Researcher: The site on ribosomal protein L7Ae from Bacillales mixes greasy side chains with polar groups and exposed backbone. How does a small helical binder cover the first without stranding the others away from water?

The target sequence is: MSNEKARSLNQDSYVIGLKQTTKALMKHNVQMVIIAQDVNIHILSKVLSLAFETGVPIDFRPTRQELGSHYGIEVNATVVALLK

The starting binder, an 86-residue minibinder, is: HDLEYLKEHLRELKRIMKRFLRRHGEEPEEELREAERFFSRLMKEIEEVEEEEEGDEEEEEFFIRIIREVARFYNYILRVIRERRQ

Backbone model:
């Protein structure tokens, strides 16, 4: 209950997927990018490049299923951008 | 095939990180040297794996390790920059 500020806001303060993450990064509106470790190599590489270009920290979750479940997403999530 | 792609992206990531350090770091000479050593080591490790006789599944595990190391190093660089600006 007491930790809902950060975790609840993750659902309200994030975007999902490479396209939306890219848009948010270009607007300098991202606090952190979280990537599933089991995604395609090309997706991982693109997200790293985007984060490096914008100076945004990166975190990982073990799988797309865990990342999706953490943010209450019905399907697996490859990447989530936490918004400022 | 994925290893050659990874090498190409590491070269690009190095360029981006060094540019970021020059623009946003305060006296970043040590961090620039650290970055050069870090990426040179990873590139050498990738080249050694390319010459091995191992199978494709080992390439995926190796790729994930490399990506994790790059991300950890990147986060370290960001922390260093932030601490110097405080």
């Amino acid at each position: 209950m007491s930790n809902e500020k950060a975790r609840s806001l993750n659902q309200d303060s994030y975007v999902i997927g490479l396209k939306q993450t890219t848009k948010a990064l270009m607007k300098h509106n991202v606090q952190m990018v979280i990537i599933a470790q089991d995604v395609n190599i090309h997706i991982l590489s693109k997200v790293l490049s985007l984060a490096f270009e914008t100076g945004v920290p990166i975190d990982f979750r073990p799988t797309r299923q865990e990342l999706g479940s953490h943010y209450g997403i019905e399907v697996n999530a490859t990447v989530v951008a936490l918004l400022k | 095939h994925d290893l050659e792609y990874l090498k190409e992206h590491l070269r690009e990531l190095k360029r981006i990180m060094k540019r970021f350090l020059r623009r946003h770091g305060e006296e970043p000479e040590e961090e620039l040297r650290e970055a050069e050593r870090f990426f040179s080591r990873l590139m050498k490790e990738i080249e050694e794996v390319e010459e091995e006789e191992e199978g494709d599944e080992e390439e995926e595990e190796f790729f994930i390790r490399i990506i994790r190391e790059v991300a950890r190093f990147y986060n370290y660089i960001l922390r260093v920059i932030r601490e110097r600006r405080q």

Modeller: All structures and outcomes here are computed, and none is measured. The binder's first helix lies along the target helix carrying Ile41, Leu48 and Phe52, while its third reaches the target's Gly55 loop and Ile58 strand. Each variant is compared with the template, the best design so far.

Researcher: What happens with binder Asn75 to Gln?

Modeller: Predicted binding is much weaker. Asn75 hydrogen bonds to the backbone of target Ile58, whereas the Gln variant has no reliable placement on the target. The extra methylene may push the amide past its partner.

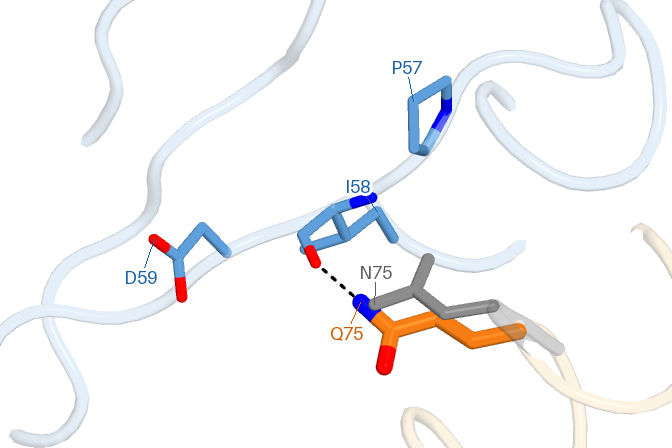
Binder Asn75 to Gln near target Pro57, Ile58 and Asp59, with the old side chain gray, the new one orange and target residues blue. The close-ups each come from a single predicted structure, whose polar contacts are dashed; some don't hold up in repeat predictions, and the text doesn't count them.

Researcher: And Asp2 to Trp, Met17 to Trp, Phe63 to His and Tyr74 to Val together?

Modeller: They are predicted to destabilize the complex. The binder shifts. Val74 meets only target Phe60, giving up Tyr74's backbone hydrogen bonds, and Trp17 loses Met17's contact with target Phe52. His63 gains a backbone hydrogen bond at target Ile41, while position 2 stays free. No single mutation can be blamed.

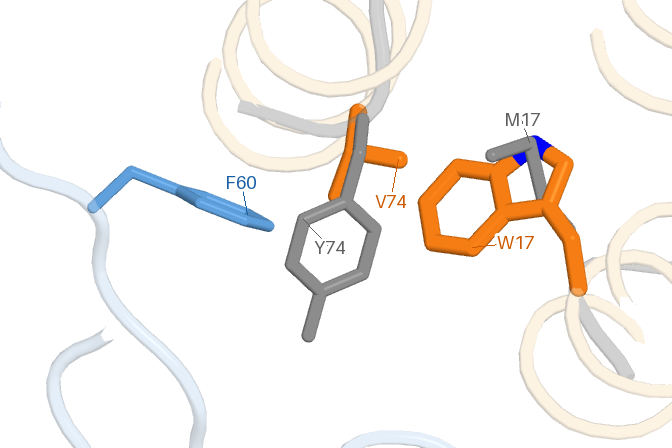
Tyr74 to Val and Met17 to Trp with target Phe60, the old binder laid onto the new pose.

Researcher: What about Asp2 to Glu, Leu13 to Val, Ile64 to Leu and Asn75 to Leu?

Modeller: That set is expected to reduce affinity sharply, and no dependable pose emerges. Val is shorter than Leu13, which touches target Leu48, Ser49 and Phe52, and Leu cannot make Asn75's side-chain hydrogen bond. Either could contribute.

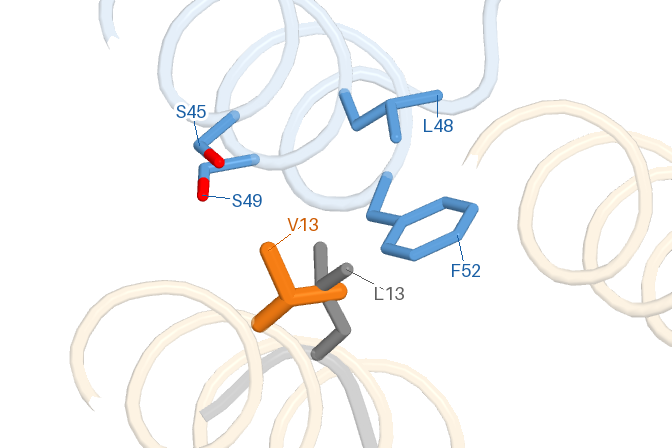
Leu13 to Val beside target Ser45, Leu48, Ser49 and Phe52.

Researcher: How does Tyr5 to Ile fare?

Modeller: Predicted binding is essentially unchanged. Tyr5 lies against target Ile41, His42 and Ser45 and hydrogen bonds to His42, whereas Ile only grazes Ile41 and His42. The ring's contacts seem dispensable.

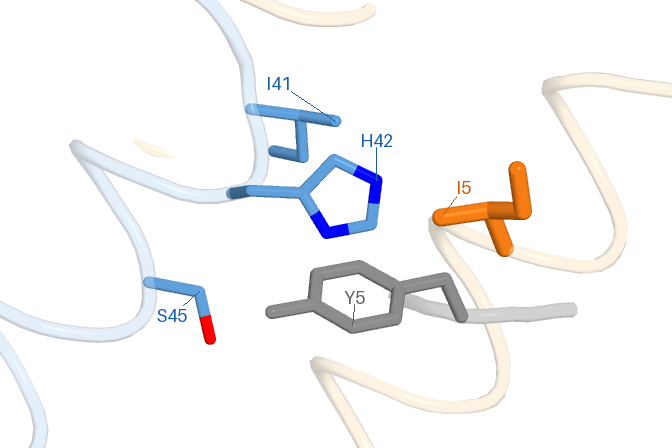
Tyr5 to Ile beside target Ile41, His42 and Ser45.

Researcher: What does Leu78 to Phe do?

Modeller: It is expected to hurt. Leu78 covers target Gly55, Val56 and Pro57, but Phe keeps only Gly55, and binder Leu13 and Ile67 lose hydrophobic contacts too. A flat ring probably fits this loop less well than branched Leu.

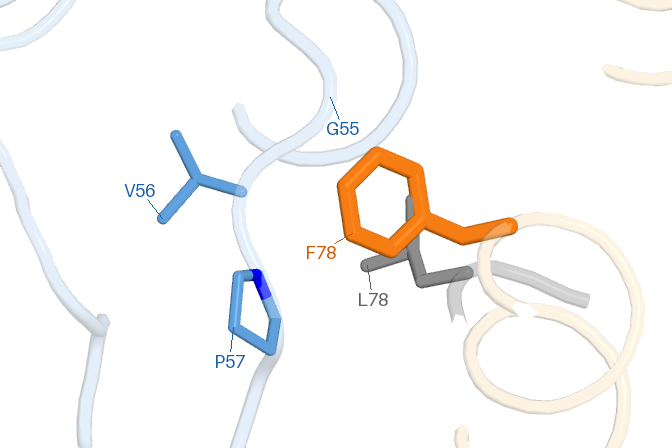
Leu78 to Phe at target Gly55, Val56 and Pro57.

Researcher: Suppose we combine Ile16 to Leu, Phe39 to His, Ala71 to Arg and Tyr74 to Asn.

Modeller: The variant is predicted to bind far more weakly, and its position is uncertain. Ala71 sits against target Ile58 and Phe60, where a long, charged Arg would plausibly clash. But Ile16 and Tyr74 also touch the target, and Phe39 could affect the binder's fold, so the cause is unresolved.

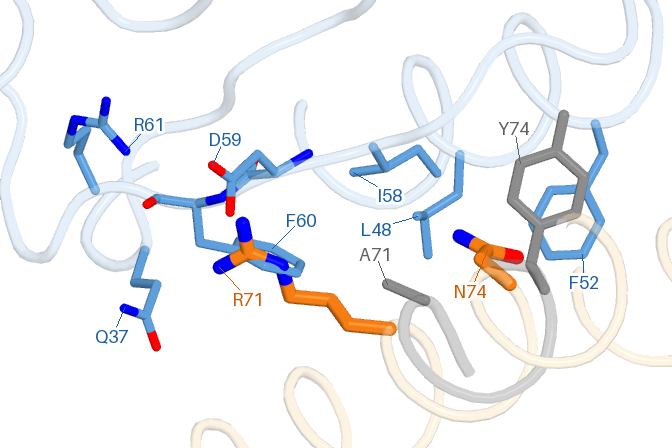
Tyr74 to Asn and Ala71 to Arg near target Phe52, Ile58 and Phe60, the variant laid onto the template's pose.

Researcher: What of Ile16 to Arg?

Modeller: Expected affinity stays about level. Ile16 touches target Phe52 and Glu53. Arg keeps Phe52, reaches Ser49 and forms a salt bridge with Glu53. The cost of shedding water may offset that attraction.

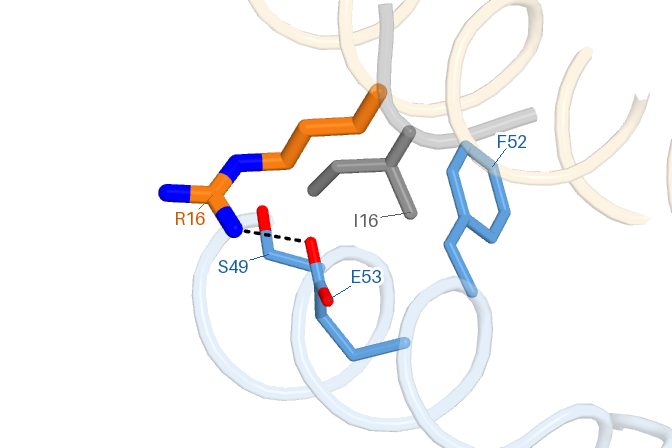
Ile16 to Arg with target Ser49, Phe52 and Glu53.

Researcher: And Ile64 to Leu by itself?

Modeller: It makes no real difference to predicted binding. Both isomers merely brush target Gln37, so branching seems unimportant at this edge.

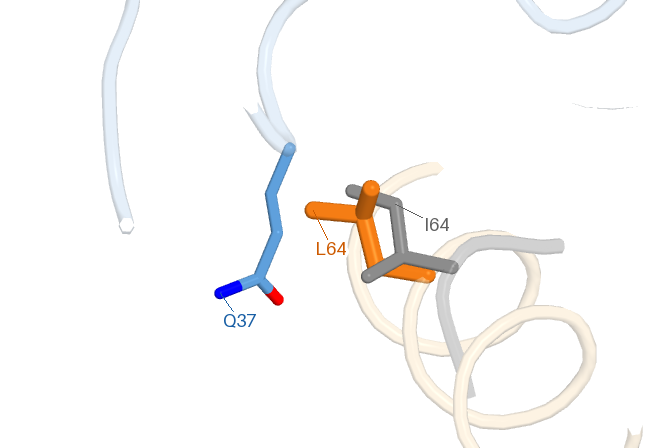
Ile64 to Leu near target Gln37.

Researcher: How about Leu13 to Ile?

Modeller: This mutation is predicted to destabilize the complex. Leu13 spans target Leu48, Ser49 and Phe52, while Ile retains only Leu48, and binder Ile67 loses its own contact with Leu48. Branching next to the backbone probably suits this central spot poorly.

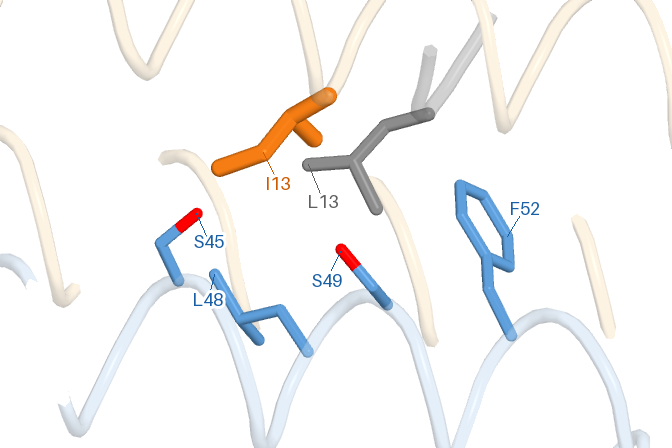
Leu13 to Ile beside target Ser45, Leu48, Ser49 and Phe52.

Researcher: What comes of Phe20 to Tyr?

Modeller: It is expected to enhance affinity, and the variant becomes the template. Both rings rest on target Gly55, and the added hydroxyl has no evident partner, so the contacts leave the gain unexplained.

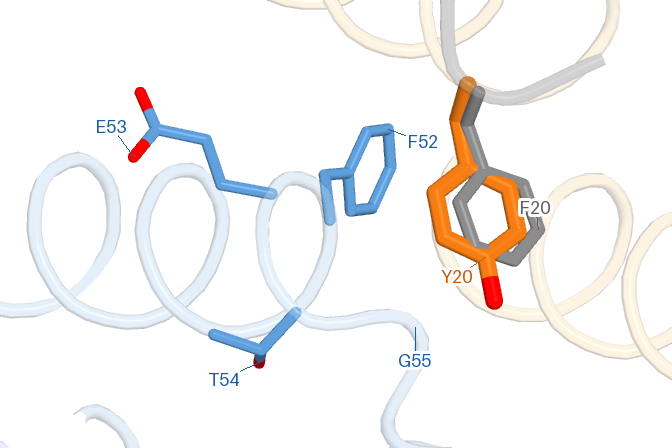
Phe20 to Tyr near target Phe52, Glu53, Thr54 and Gly55.

Researcher: And Ile67 to Met?

Modeller: Predicted binding holds steady, so Ile stays. Either side chain meets target Leu44 and Leu48, suggesting that this greasy patch accepts more than one shape.

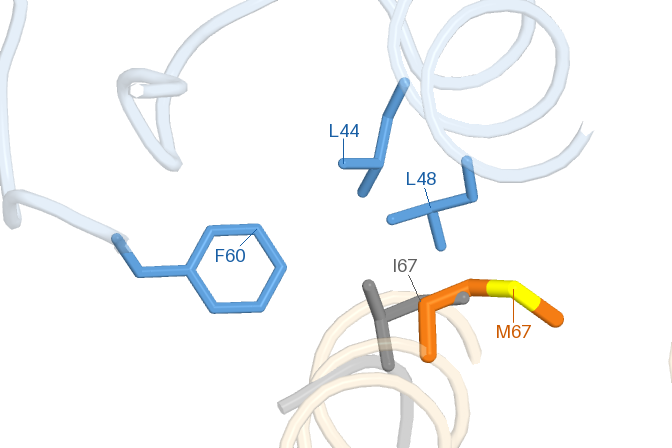
Ile67 to Met against target Leu44, Leu48 and Phe60.

Researcher: What does Leu78 to Gln do?

Modeller: It is expected to hurt badly. Like Phe, Gln keeps target Gly55 but loses Val56 and Pro57, and binder Tyr5 and Arg68 lose contacts as well. A polar amide is probably a poor cover for this nonpolar loop.

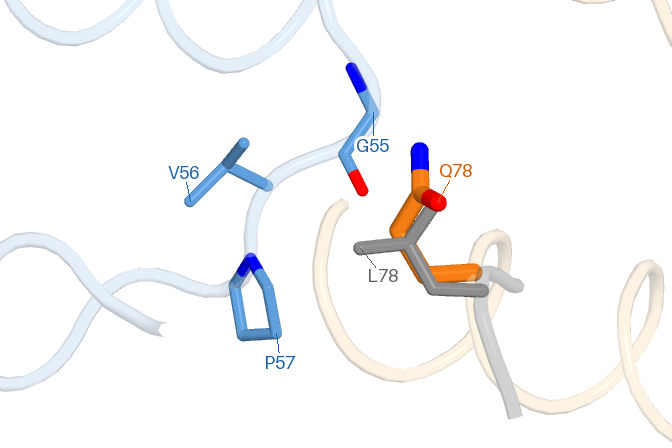
Leu78 to Gln at target Gly55, Val56 and Pro57.

Researcher: How does Tyr5 to Asp compare?

Modeller: It is predicted to bind about as tightly as the template. Asp gives up the ring's contacts and only skims target His42, but binder His9 gains a hydrogen bond to His42, which may compensate.

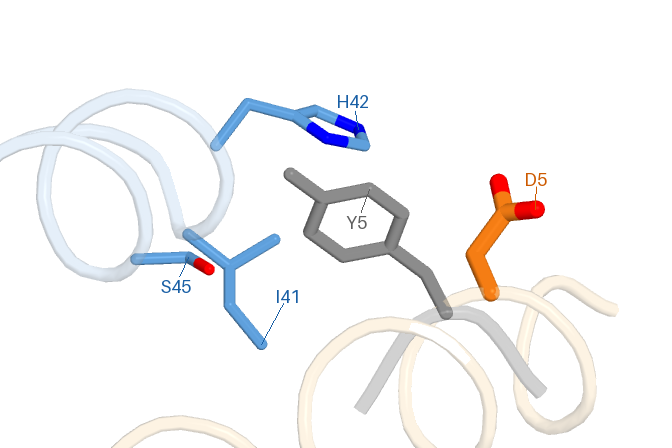
Tyr5 to Asp beside target Ile41, His42 and Ser45.

Researcher: What about Tyr74 to Asn alone?

Modeller: Predicted binding is stronger, and this is the new template. Tyr74 hydrogen bonds to the backbone of target Ala51, Gly55 and Val56 and also touches Phe52 and Ile58. Asn keeps only the Phe52 contact, so the interface offers no clear explanation. It does suggest that Asn74 alone is not what spoils the variant containing Arg71.

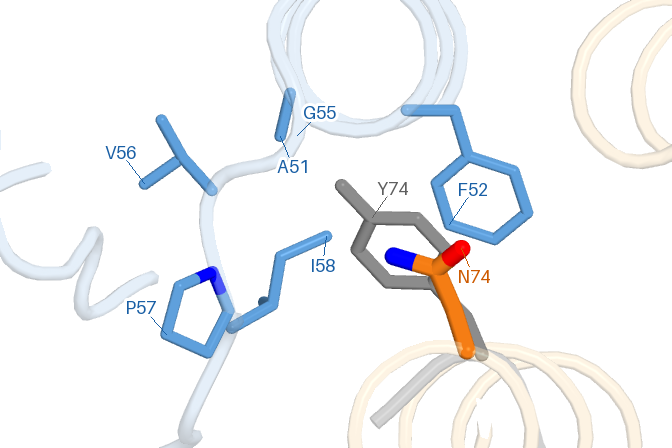
Tyr74 to Asn among target Ala51, Phe52, Gly55, Val56 and Ile58.

Researcher: And Asn75 to Asp?

Modeller: It is predicted to destabilize the complex severely. Asn75 touches target Pro57 and hydrogen bonds to the Ile58 backbone, while Asp loses that bond and scarcely reaches Pro57. Asp has a similar size but is charged and cannot donate a hydrogen bond. Taken with Gln, this implies that both length and amide chemistry matter.

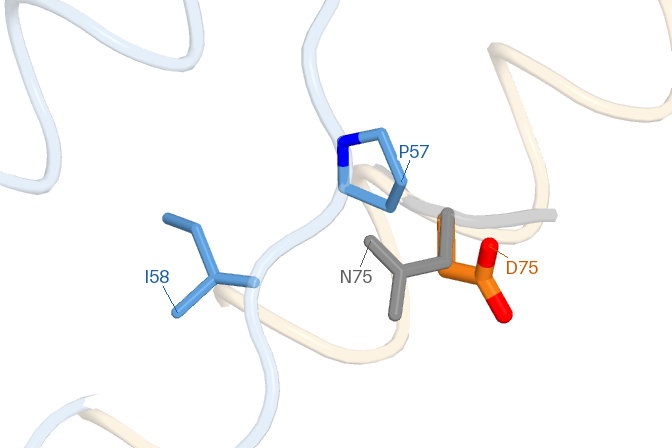
Asn75 to Asp beside target Pro57 and Ile58.

Researcher: What happens with Tyr5 to Met, Leu13 to Phe, Tyr20 to Ile and Arg68 to His?

Modeller: Predicted binding is far weaker. Met5 loses hydrogen bonds to target His42 and Ser45, Ile20 leaves target Gly55, and His68 keeps a hydrogen bond to target Gln37 but lies less closely against it. Phe13 retains target Leu48 and Phe52 and adds Ser45, though its bulk may strain the fit. These effects cannot be separated.

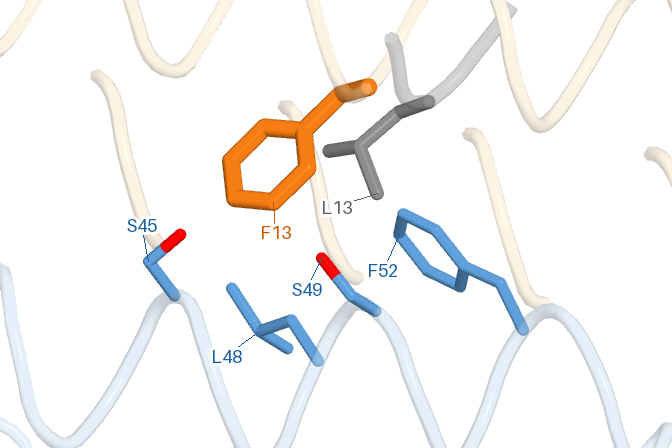
Leu13 to Phe beside target Ser45, Leu48, Ser49 and Phe52.

Researcher: How about Asp2 to Leu?

Modeller: It is expected to help, and Leu2 joins the template. Asp2 has no lasting contact, whereas Leu lightly touches target Ile41. It may extend the hydrophobic cover, though so faint a contact makes that explanation tentative.

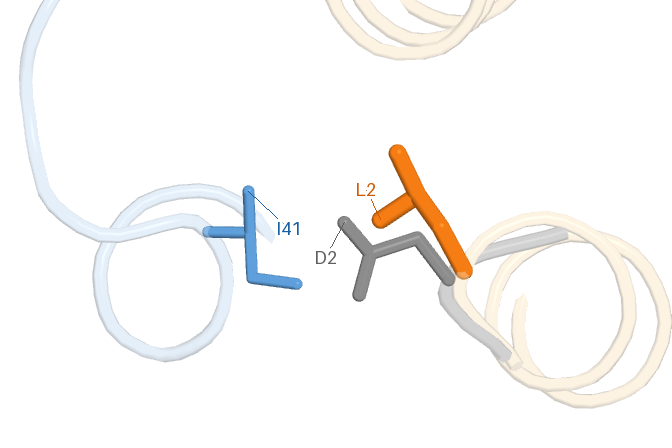
Asp2 to Leu near target Ile41.

Researcher: What about binder Gly55 to Ser, Ile67 to Met, Ala71 to Val and Asn74 to Tyr?

Modeller: The variant is predicted to bind more tightly, and all four mutations are carried forward. Tyr74 regains hydrogen bonds to the backbone of target Ala51 and Val56. Val71 brings more nonpolar bulk to target Ile58 and Phe60, Met67 keeps Ile's partners, and Ser55 sits in a binder loop without steady target contact. Binder Arg19 also gains a salt bridge with target Glu53. Since Asn74 beats Tyr in the earlier setting, and Met67 alone is neutral there, the credit belongs only to the combination.

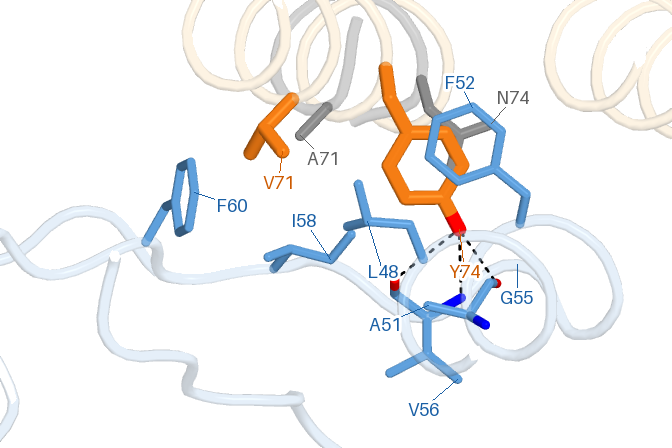
Asn74 to Tyr and Ala71 to Val among target Ala51, Phe52, Val56, Ile58 and Phe60.

Researcher: And Tyr5 to Phe?

Modeller: Expected affinity is about the same, so Tyr stays. Phe still lies against target Ile41, His42 and Ser45 but lacks the hydrogen bonds to the latter two, which apparently add little.

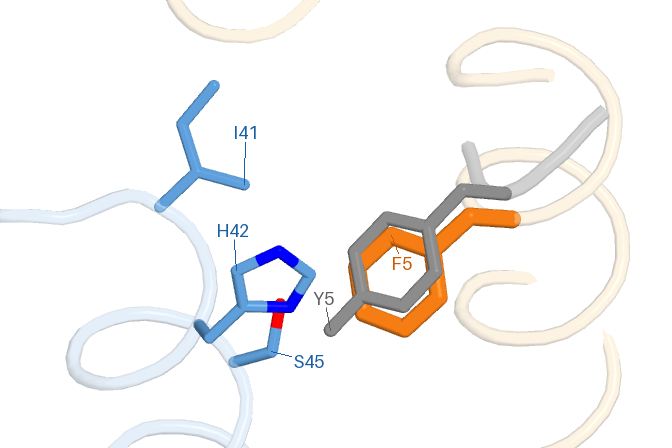
Tyr5 to Phe beside target Ile41, His42 and Ser45.

Researcher: Which design is best overall?

Modeller: The one that differs from the start by Asp2 to Leu, Phe20 to Tyr, Gly55 to Ser, Ile67 to Met and Ala71 to Val. It is predicted to bind far more tightly than the starting binder, with a confidently modelled interface.

Its sequence is: HLLEYLKEHLRELKRIMKRYLRRHGEEPEEELREAERFFSRLMKEIEEVEEEEESDEEEEEFFIRIMREVVRFYNYILRVIRERRQ

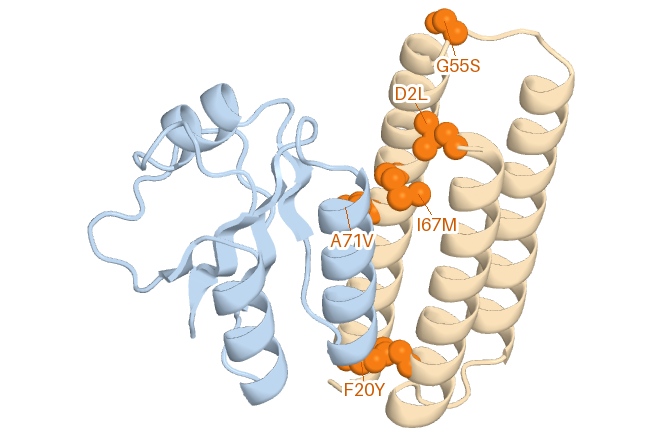
The final complex, with the target pale blue, the binder pale orange and side chains that differ from the start as orange spheres.

Researcher: So what does this target want from a binder?

Modeller: The predictions favor a closely fitted nonpolar core with a precisely placed amide beside it. Binder Leu13 suits target Leu48 and Phe52, Leu78 suits the target's Gly55 to Pro57 loop, and Asn75 meets the backbone of target Ile58. Ile or Met at binder position 67 covers target Leu44 and Leu48, while a small nonpolar residue at 71 faces target Ile58 and Phe60. Tyr20 and Leu2 are favored at the margins, for less certain reasons.

Binder position 74 can be Asn or Tyr, with the preference possibly depending on its neighbors, and positions 5, 16 and 64 tolerate the single changes tried. The predictions argue against Ile at 13, Phe or Gln at 78, and Gln or Asp at 75, so even a chemically similar replacement deserves caution at those positions.